Mutations at the interface between a nanobody and a Streptomyces Zf-HC2 protein

Target, a Zf-HC2 domain-containing protein from Streptomyces, or possibly one domain of it: MEIPMVMPPDEPRPESGAYVLGILEPAETADFESHLVTCWICLEEVHSLGEIKRMLDWLLHRRPDPGGHWP

Starting binder, a nanobody of 116 residues: EVKLVESGGGLVQPGGSLRLSCAASGSISSFLAMGWYRQTPGKQRDLVADITSVGLTRYGDSVKGRFTISRDNTKNTVYLQMNSLKPEDTAVYYCYGKISAENEYWGQGTQVTVSS

Folding the sequences together gives this model.
């Protein structure tokens, strides 16, 4: 990937799965979220894994919280 | 074929408010992020605000605290509430929708003019 020399490249981080599953500690979540706003690669991974988790929850007859975080 | 349609621009006095809307139509059902950049003649586009598919938001430094981005969960639509407008906010505001790490769609732009 060719990136302008003015901005350093974002590097993918391994936390996307744990983030989607909601198992990161609060400080780890906040740190990863600050990365997510600057890294499209990680955001795409989180989005894709989130879609997979939603489909698995559907197949296992799980219901999302009635409070409405379902996309 | 995805189309992004902006609306809500116009002429407003300093200190006034406007609300921009951007609606996506076509066959794509979700975006990694949607939001706005703005451009003045002779300058590069600057981030105004965007909102990601997980609800995280970004704001440009010059609009933080004055502009609020939100999205309609029932549609691929985002809104930009622009309060306390200043002459330096005058620009063409372009909606964008990020569909992957490498690809995005852009709207045609809507003019916002802040002048007494």
């Amino acid at each position: 990937m060719e990136i302008p020399m003015v901005m350093p490249p974002d590097e993918p981080r391994p936390e996307s799965g744990a983030y989607v599953l909601g198992i990161l500690e609060p400080a780890e979540t906040a740190d990863f979220e600050s990365h997510l706003v600057t890294c499209w690669i990680c955001l795409e991974e989180v989005h894709s894994l989130g879609e997979i988790k939603r489909m698995l929850d559907w197949l296992l007859h799980r219901r999302p919280d009635p409070g409405g975080h379902w996309p | 074929e995805v189309k992004l349609v902006e609306s809500g621009g116009g002429l407003v006095q300093p200190g006034g408010s406007l609300r921009l809307s951007c609606a996506a139509s076509g066959s794509i059902s979700s975006f990694l992020a949607m939001g706005w950049y703005r451009q003045t003649p002779g300058k590069q586009r600057d981030l105004v605000a965007d909102i990601t598919s997980v609800g995280l938001t970004r704001y440009g430094d010059s609009v933080k605290g004055r502009f609020t981005i939100s999205r309609d969960n029932t549609k691929n639509t985002v809104y930009l509430q622009m309060n306390s407008l200043k002459p330096e906010d005058t620009a063409v505001y372009y909606c964008y929708g990020k569909i992957s790490a490498e690809n995005e769609y852009w709207g045609q732009g809507t003019q916002v003019t802040v002048s007494s």

The site is helical and offers a hydrophobic patch, formed by target Leu36, Val37, Trp40, Ile41 and Leu43, together with the polar Glu33, Glu44 and His47. Numbering runs sequentially along each chain and follows no antibody scheme.

All three binding loops (CDRs) of the nanobody take part. In CDR1, Ser30 hydrogen-bonds to target His47, Leu32 lies against Leu43, Glu44 and His47, and Ala33 meets Trp40. In CDR2, Thr52 rests on target Leu43, Leu56 covers Glu33, Leu36 and Val37, and Arg58 both contacts Val37 and hydrogen-bonds to its backbone. In CDR3, Lys98 and Ala101 adjoin target Trp40, with Ala101 also touching Ile41 and using its backbone to hydrogen-bond to Glu44.

All structures and outcomes described here are computed predictions, not measurements. Each variant is made from and compared with the reference, the best design so far, which is initially the starting binder. All mutations are in the binder.

1. Binding-wise, the variant with Ser30→Asp, Thr52→Ser, Ser53→Lys and Ser100→Arg is predicted to be greatly impaired. In the reference, Ser30 bonds to target His47 and Thr52 meets Leu43, while Ser53 grazes Leu43 and His47 and Ser100 grazes Glu44. The variant cannot be placed reliably on the target, so its contacts are unknown. Three new charges at the rim may be hard to accommodate, or the methyl group of Thr52 may be missed.

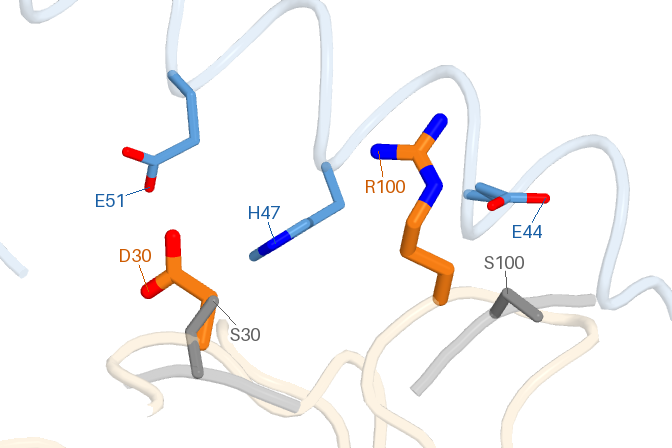
Ser100→Arg and Ser30→Asp laid onto the reference pose, with old side chains in gray, new ones in orange, and target Glu44, His47 and Glu51 in blue. Here and below, any dashes link polar atoms that lie close in one sampled model; the text goes by what most predictions agree on, which may be fewer bonds.

2. Per the model, binding after Phe31→Asp, Thr52→Phe, Leu56→Phe and Lys98→Tyr moves sharply downward from the reference. Phe31 has no steady contact, but the other three positions already sit against the target's hydrophobic patch. Aromatic rings there may demand more room than is available, although no dependable model of the complex emerges to confirm this.

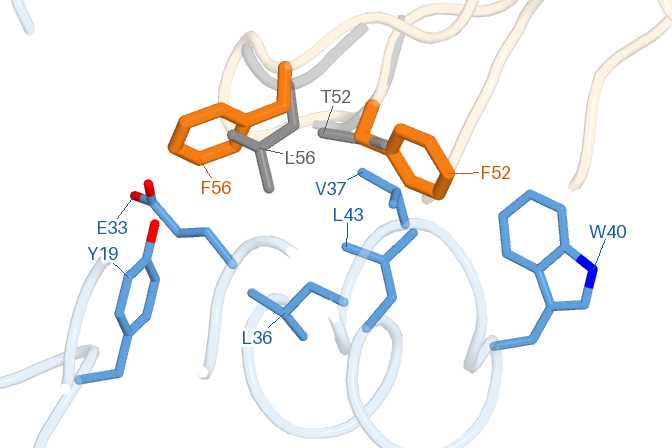
Leu56→Phe and Thr52→Phe laid onto the reference pose, with target Tyr19, Glu33, Leu36, Val37, Trp40 and Leu43.

3. For the binder in complex with the target, Ala101→Pro is a predicted affinity-reducing change. Ala101 contacts target Trp40 and Ile41 and bonds through its backbone to Glu44. Proline has no backbone NH and restricts the shape of a loop, so it may forfeit that bond without compensation in this setting. The variant's binding mode is uncertain, and the reference stands.

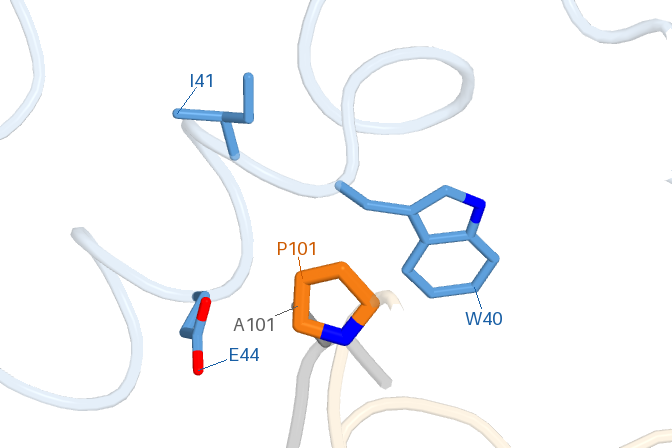
Ala101→Pro beside target Trp40, Ile41 and Glu44.

4. Val54→Tyr, when compared with the reference, produces much looser predicted binding. Valine only skims target Tyr19, Leu43 and Val46, and with tyrosine the model finds no convincing arrangement of the partners. The long, rigid phenol side chain may simply not fit: a light contact need not mean room for a ring.

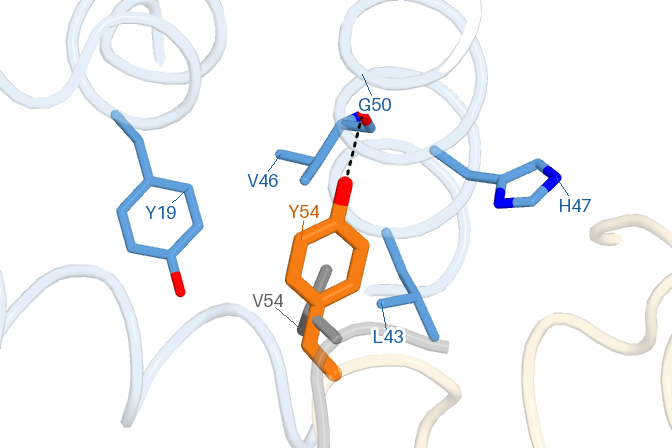
Val54→Tyr with target Tyr19, Leu43, Val46, His47 and Gly50.

5. The combination of Ser30→Glu, Ser53→Asn and Tyr96→Leu is predicted to reduce affinity far below that of the reference. It replaces the serine that bonds to target His47 and alters slight contacts with Leu43, His47 and Trp40. The new contacts cannot be established. Both variants with an acid at position 30 fare badly, but neither isolates that mutation.

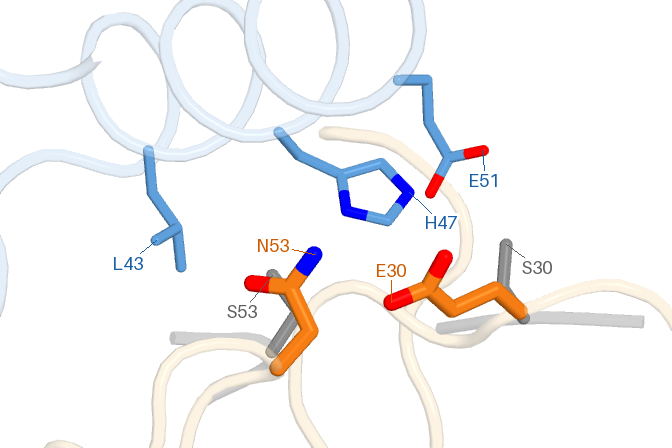
Ser30→Glu and Ser53→Asn laid onto the reference pose, with target Leu43, His47 and Glu51.

6. The variant with Phe31→Gly, Leu56→Phe, Thr57→Gly and Tyr96→Phe is severely impaired in modelled binding. Of the residues replaced, only Leu56 is firmly engaged, against target Glu33, Leu36 and Val37. Phenylalanine may fit there less well, and two glycines may make the loops costlier to order. With the geometry unresolved, both explanations remain conjecture.

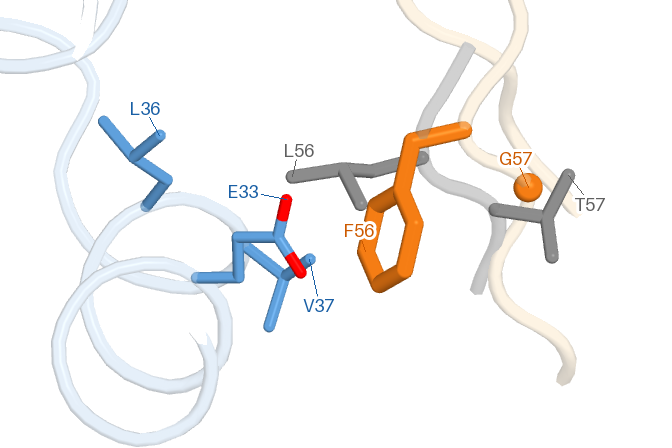
Leu56→Phe and Thr57→Gly laid onto the reference pose, with target Glu33, Leu36 and Val37.

7. Per the model, binding after Asp50→Phe, Ser53→Ile, Val54→Ile and Ala101→Pro moves upward relative to the reference. Where Asp50 only brushes target Trp40, Phe50 lies against both Trp40 and Val37. Ile53 turns a marginal contact with target His47 into a firm one, and Ile54 does likewise with Leu43 and Val46. Pro101 meets target Trp40 and Glu44 without the former backbone hydrogen bond. The binder also shifts, so that target His47 loses its bond to Ser30 and its contact with Leu32.

Broader nonpolar contact appears to outweigh the lost hydrogen bonds, though no single mutation can be credited. Ala101→Pro, unfavorable alone in variant 3, may suit the shifted pose or may be carried by its companions. All four mutations enter the new reference.

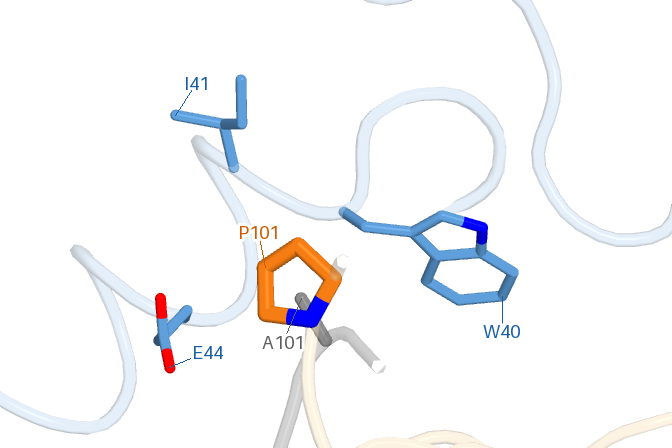
Ala101→Pro in variant 7, with target Trp40, Ile41 and Glu44.

8. Taken together, Phe50→His, Leu56→Phe, Tyr96→Glu and Ser100→Leu are computed to be a strongly affinity-reducing change. In the reference, Phe50 covers target Val37 and Trp40, with Tyr96 close to the same tryptophan. Histidine and glutamate would make those surroundings more polar, which plausibly suits the indole less well, but no trustworthy complex is obtained. Leu56→Phe again appears in a losing variant without being tested alone.

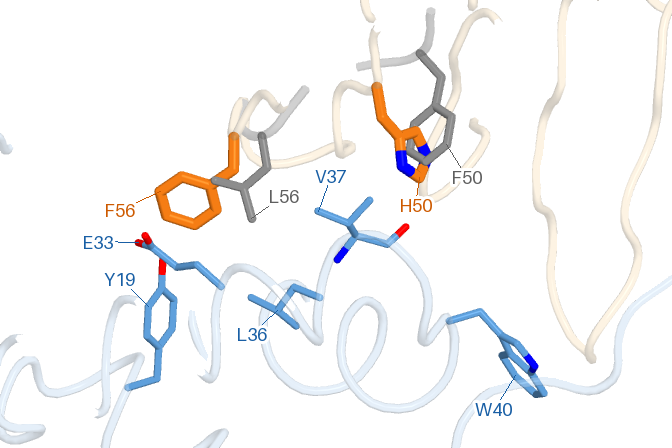
Leu56→Phe and Phe50→His with target Tyr19, Glu33, Leu36, Val37 and Trp40.

9. Lys98→Arg produces tighter predicted binding than the reference shows. Both side chains lie against target Trp40 and both are positive, so neither a new partner nor net charge explains the gain. The flat guanidinium group may complement the indole better than lysine's ammonium group, as it often does in cation–π pairs. Arg98 is carried forward.

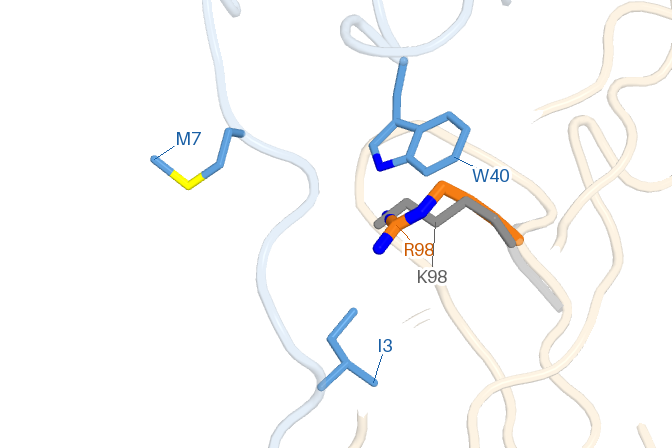
Lys98→Arg with target Ile3, Met7 and Trp40.

10. The set Leu32→Ser, Thr52→Asn, Ile53→Leu and Arg98→Leu, compared with the reference, is predicted to reduce affinity greatly. The original residues engage target Glu44, Leu43, His47 and Trp40, respectively, so working contacts in all three loops change at once. The variant has no well-defined placement. Loss of nonpolar surface at positions 32 and 52 and of the guanidinium at 98 could each contribute.

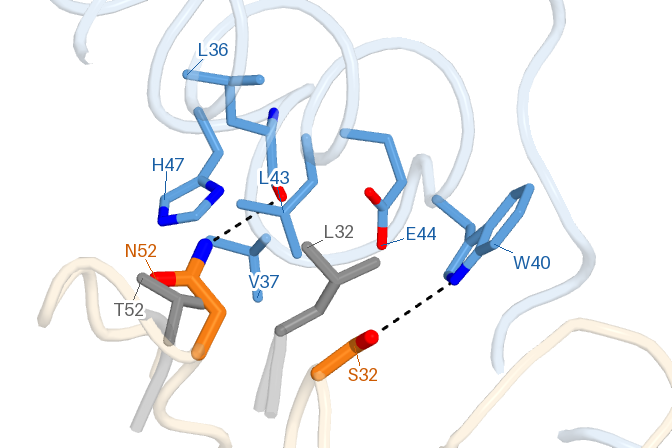
Thr52→Asn and Leu32→Ser with target Leu36, Val37, Trp40, Leu43, Glu44 and His47.

11. Binding-wise, the variant with Ile53→Asp, Leu56→Asp, Thr57→Ile and Arg98→Asn is expected to be heavily impaired. In the reference pose, Asp56 would put a carboxylate beside target Glu33 and against the nonpolar Leu36 and Val37, inviting repulsion and a desolvation penalty. The side chains that meet target His47 from position 53 and Trp40 from position 98 are also replaced. These are inferences, since the variant's own pose is unreliable.

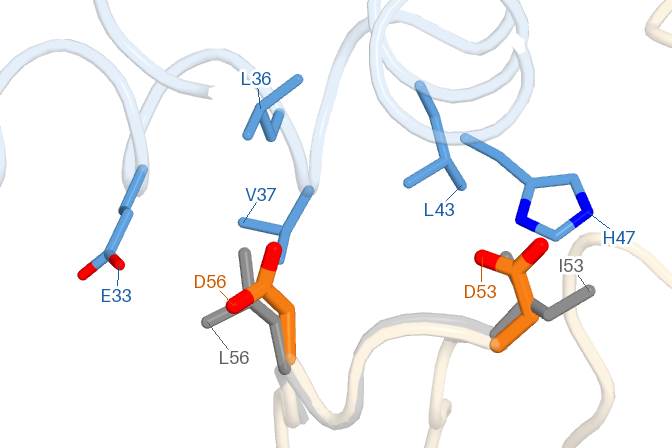
Leu56→Asp and Ile53→Asp laid onto the reference pose, with target Glu33, Leu36, Val37, Leu43 and His47.

12. Per the model, binding after Asn103→Thr moves neither up nor down to any clear extent. Neither residue makes steady contact with the target from this CDR3 position, and the exchange of one small polar side chain for another seems to be tolerated. The reference keeps Asn103.

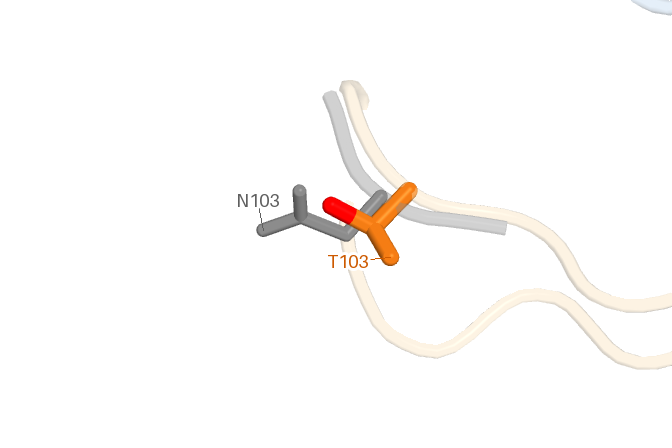
Asn103→Thr, with no target residue near enough to be drawn.

13. In the modelled complex, Ile53→Tyr is an affinity-reducing change. Tyrosine keeps the contact with target His47, adds a hydrogen bond to its backbone and reaches Leu43. Binder Leu32 also regains His47. However, binder Ile54 leaves target Leu43 and Val46 for Tyr19, and binder Pro101 loses Ile41, which it contacts in the current reference. The local gains apparently fail to repay the disturbed packing elsewhere, and Ile53 stays.

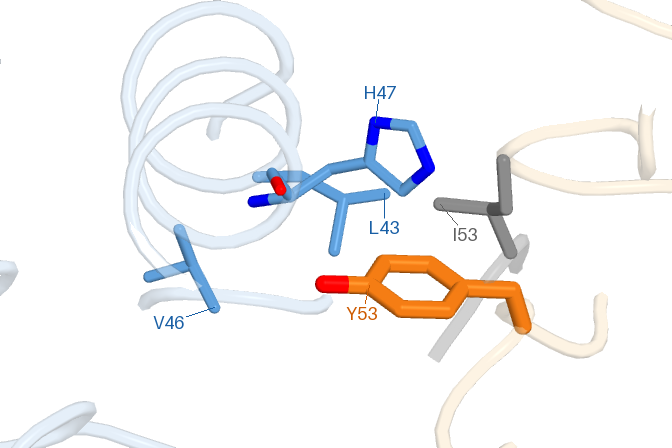
Ile53→Tyr with target Leu43, Val46 and His47.

14. Gly55→Asp, Ile99→Leu and Glu102→Arg together produce tighter computed binding than the reference shows. None of these positions holds a steady contact before or after, so the contacts do not explain the result. Loop conformation or longer-range attraction between Arg102 and the acidic target might be involved. All three mutations pass into the reference.

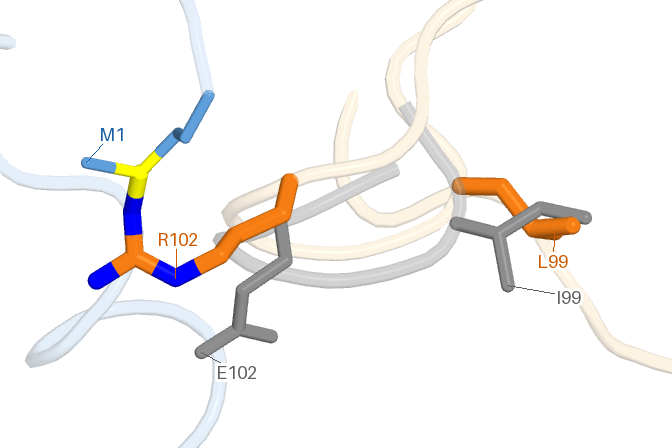
Glu102→Arg and Ile99→Leu with target Met1.

15. Restoring three starting residues by Phe50→Asp, Ile54→Val and Pro101→Ala is predicted to reduce affinity steeply. In the reference, Phe50 now contacts target Met7 as well as Val37 and Trp40, whereas Asp50 holds none of them. Val54 only grazes target Leu43 and Val46, and Ala101 keeps little of proline's contact with Trp40, Ile41 and Glu44. The binder shifts, its Arg58 losing the bond to Val37 and its Tyr96 losing what has become a firm contact with Trp40. The result supports the three replaced residues as a group, without ranking them.

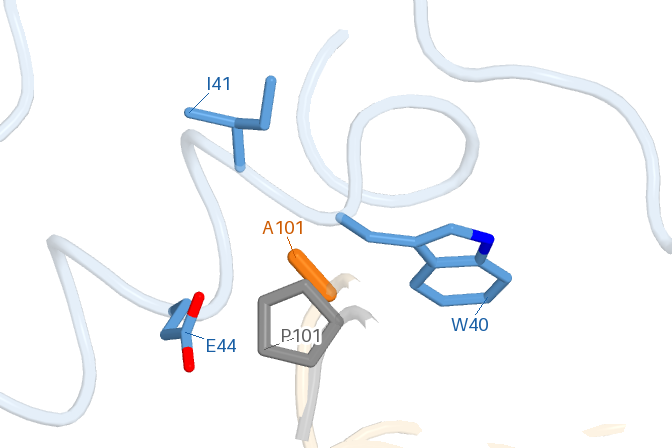
Pro101→Ala with target Trp40, Ile41 and Glu44.

16. The variant with Ile53→Thr, Tyr96→Val and Arg102→Asp is greatly impaired in predicted binding. Thr53 still meets target His47, but Val96 no longer reaches Trp40. The pose shifts: binder Phe50 loses target Met7, while Leu32 gains His47 and Ile54 gains Tyr19. Poorer enclosure of Trp40 is a plausible cause, although the more polar residue at 53 and the charge reversal at the noncontacting position 102 may also matter.

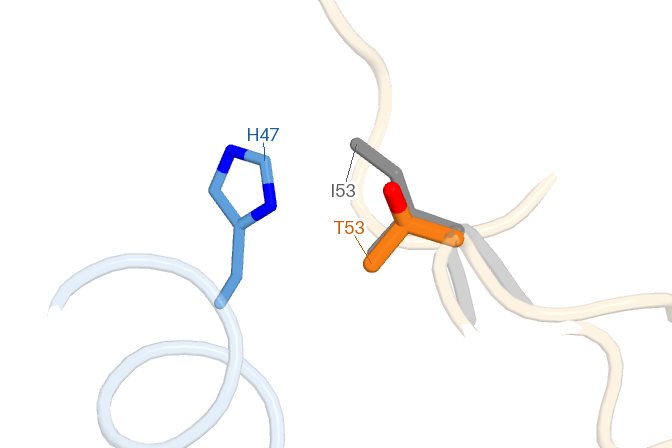
Ile53→Thr with target His47.

The best design overall is variant 14, which carries Asp50→Phe, Ser53→Ile, Val54→Ile, Gly55→Asp, Lys98→Arg, Ile99→Leu, Ala101→Pro and Glu102→Arg. Its predicted binding is far better than that of the starting nanobody, and its interface is modelled with moderate confidence.

Final sequence: EVKLVESGGGLVQPGGSLRLSCAASGSISSFLAMGWYRQTPGKQRDLVAFITIIDLTRYGDSVKGRFTISRDNTKNTVYLQMNSLKPEDTAVYYCYGRLSPRNEYWGQGTQVTVSS

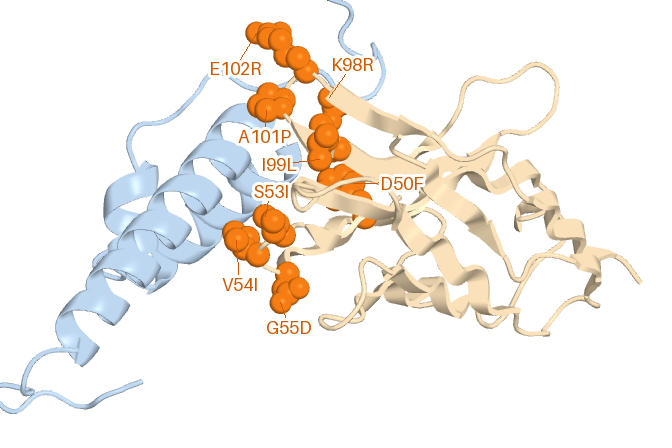
The whole final complex, with the target in pale blue, the binder in pale orange and side chains that differ from the start as orange spheres.

The predictions favor a binder that surrounds target Trp40, using aromatic rings at positions 50 and 96, alanine at 33, arginine at 98 and proline at 101. Of these, only arginine's advantage over lysine is shown in isolation, and proline is favored only in company with the CDR2 mutations. Along the rest of the site, medium-sized aliphatic side chains do well: binder Ile53 against target His47, Ile54 against Leu43, and Leu56 across Glu33, Leu36 and Val37. Binder Leu32 and Thr52 keep their contacts with Glu44 and Leu43, and Arg58 supplies a hydrogen bond to the backbone of target Val37.

The predictions disfavor tyrosine at positions 53 and 54, even when, as at 53, it adds a hydrogen bond. Less certainly, because the mutations come in groups, they argue against polar or acidic residues at 50, aspartate or phenylalanine at 56, and removal of the ring at 96. Overall, they favor close, largely nonpolar packing by side chains that fit without displacing their neighbors.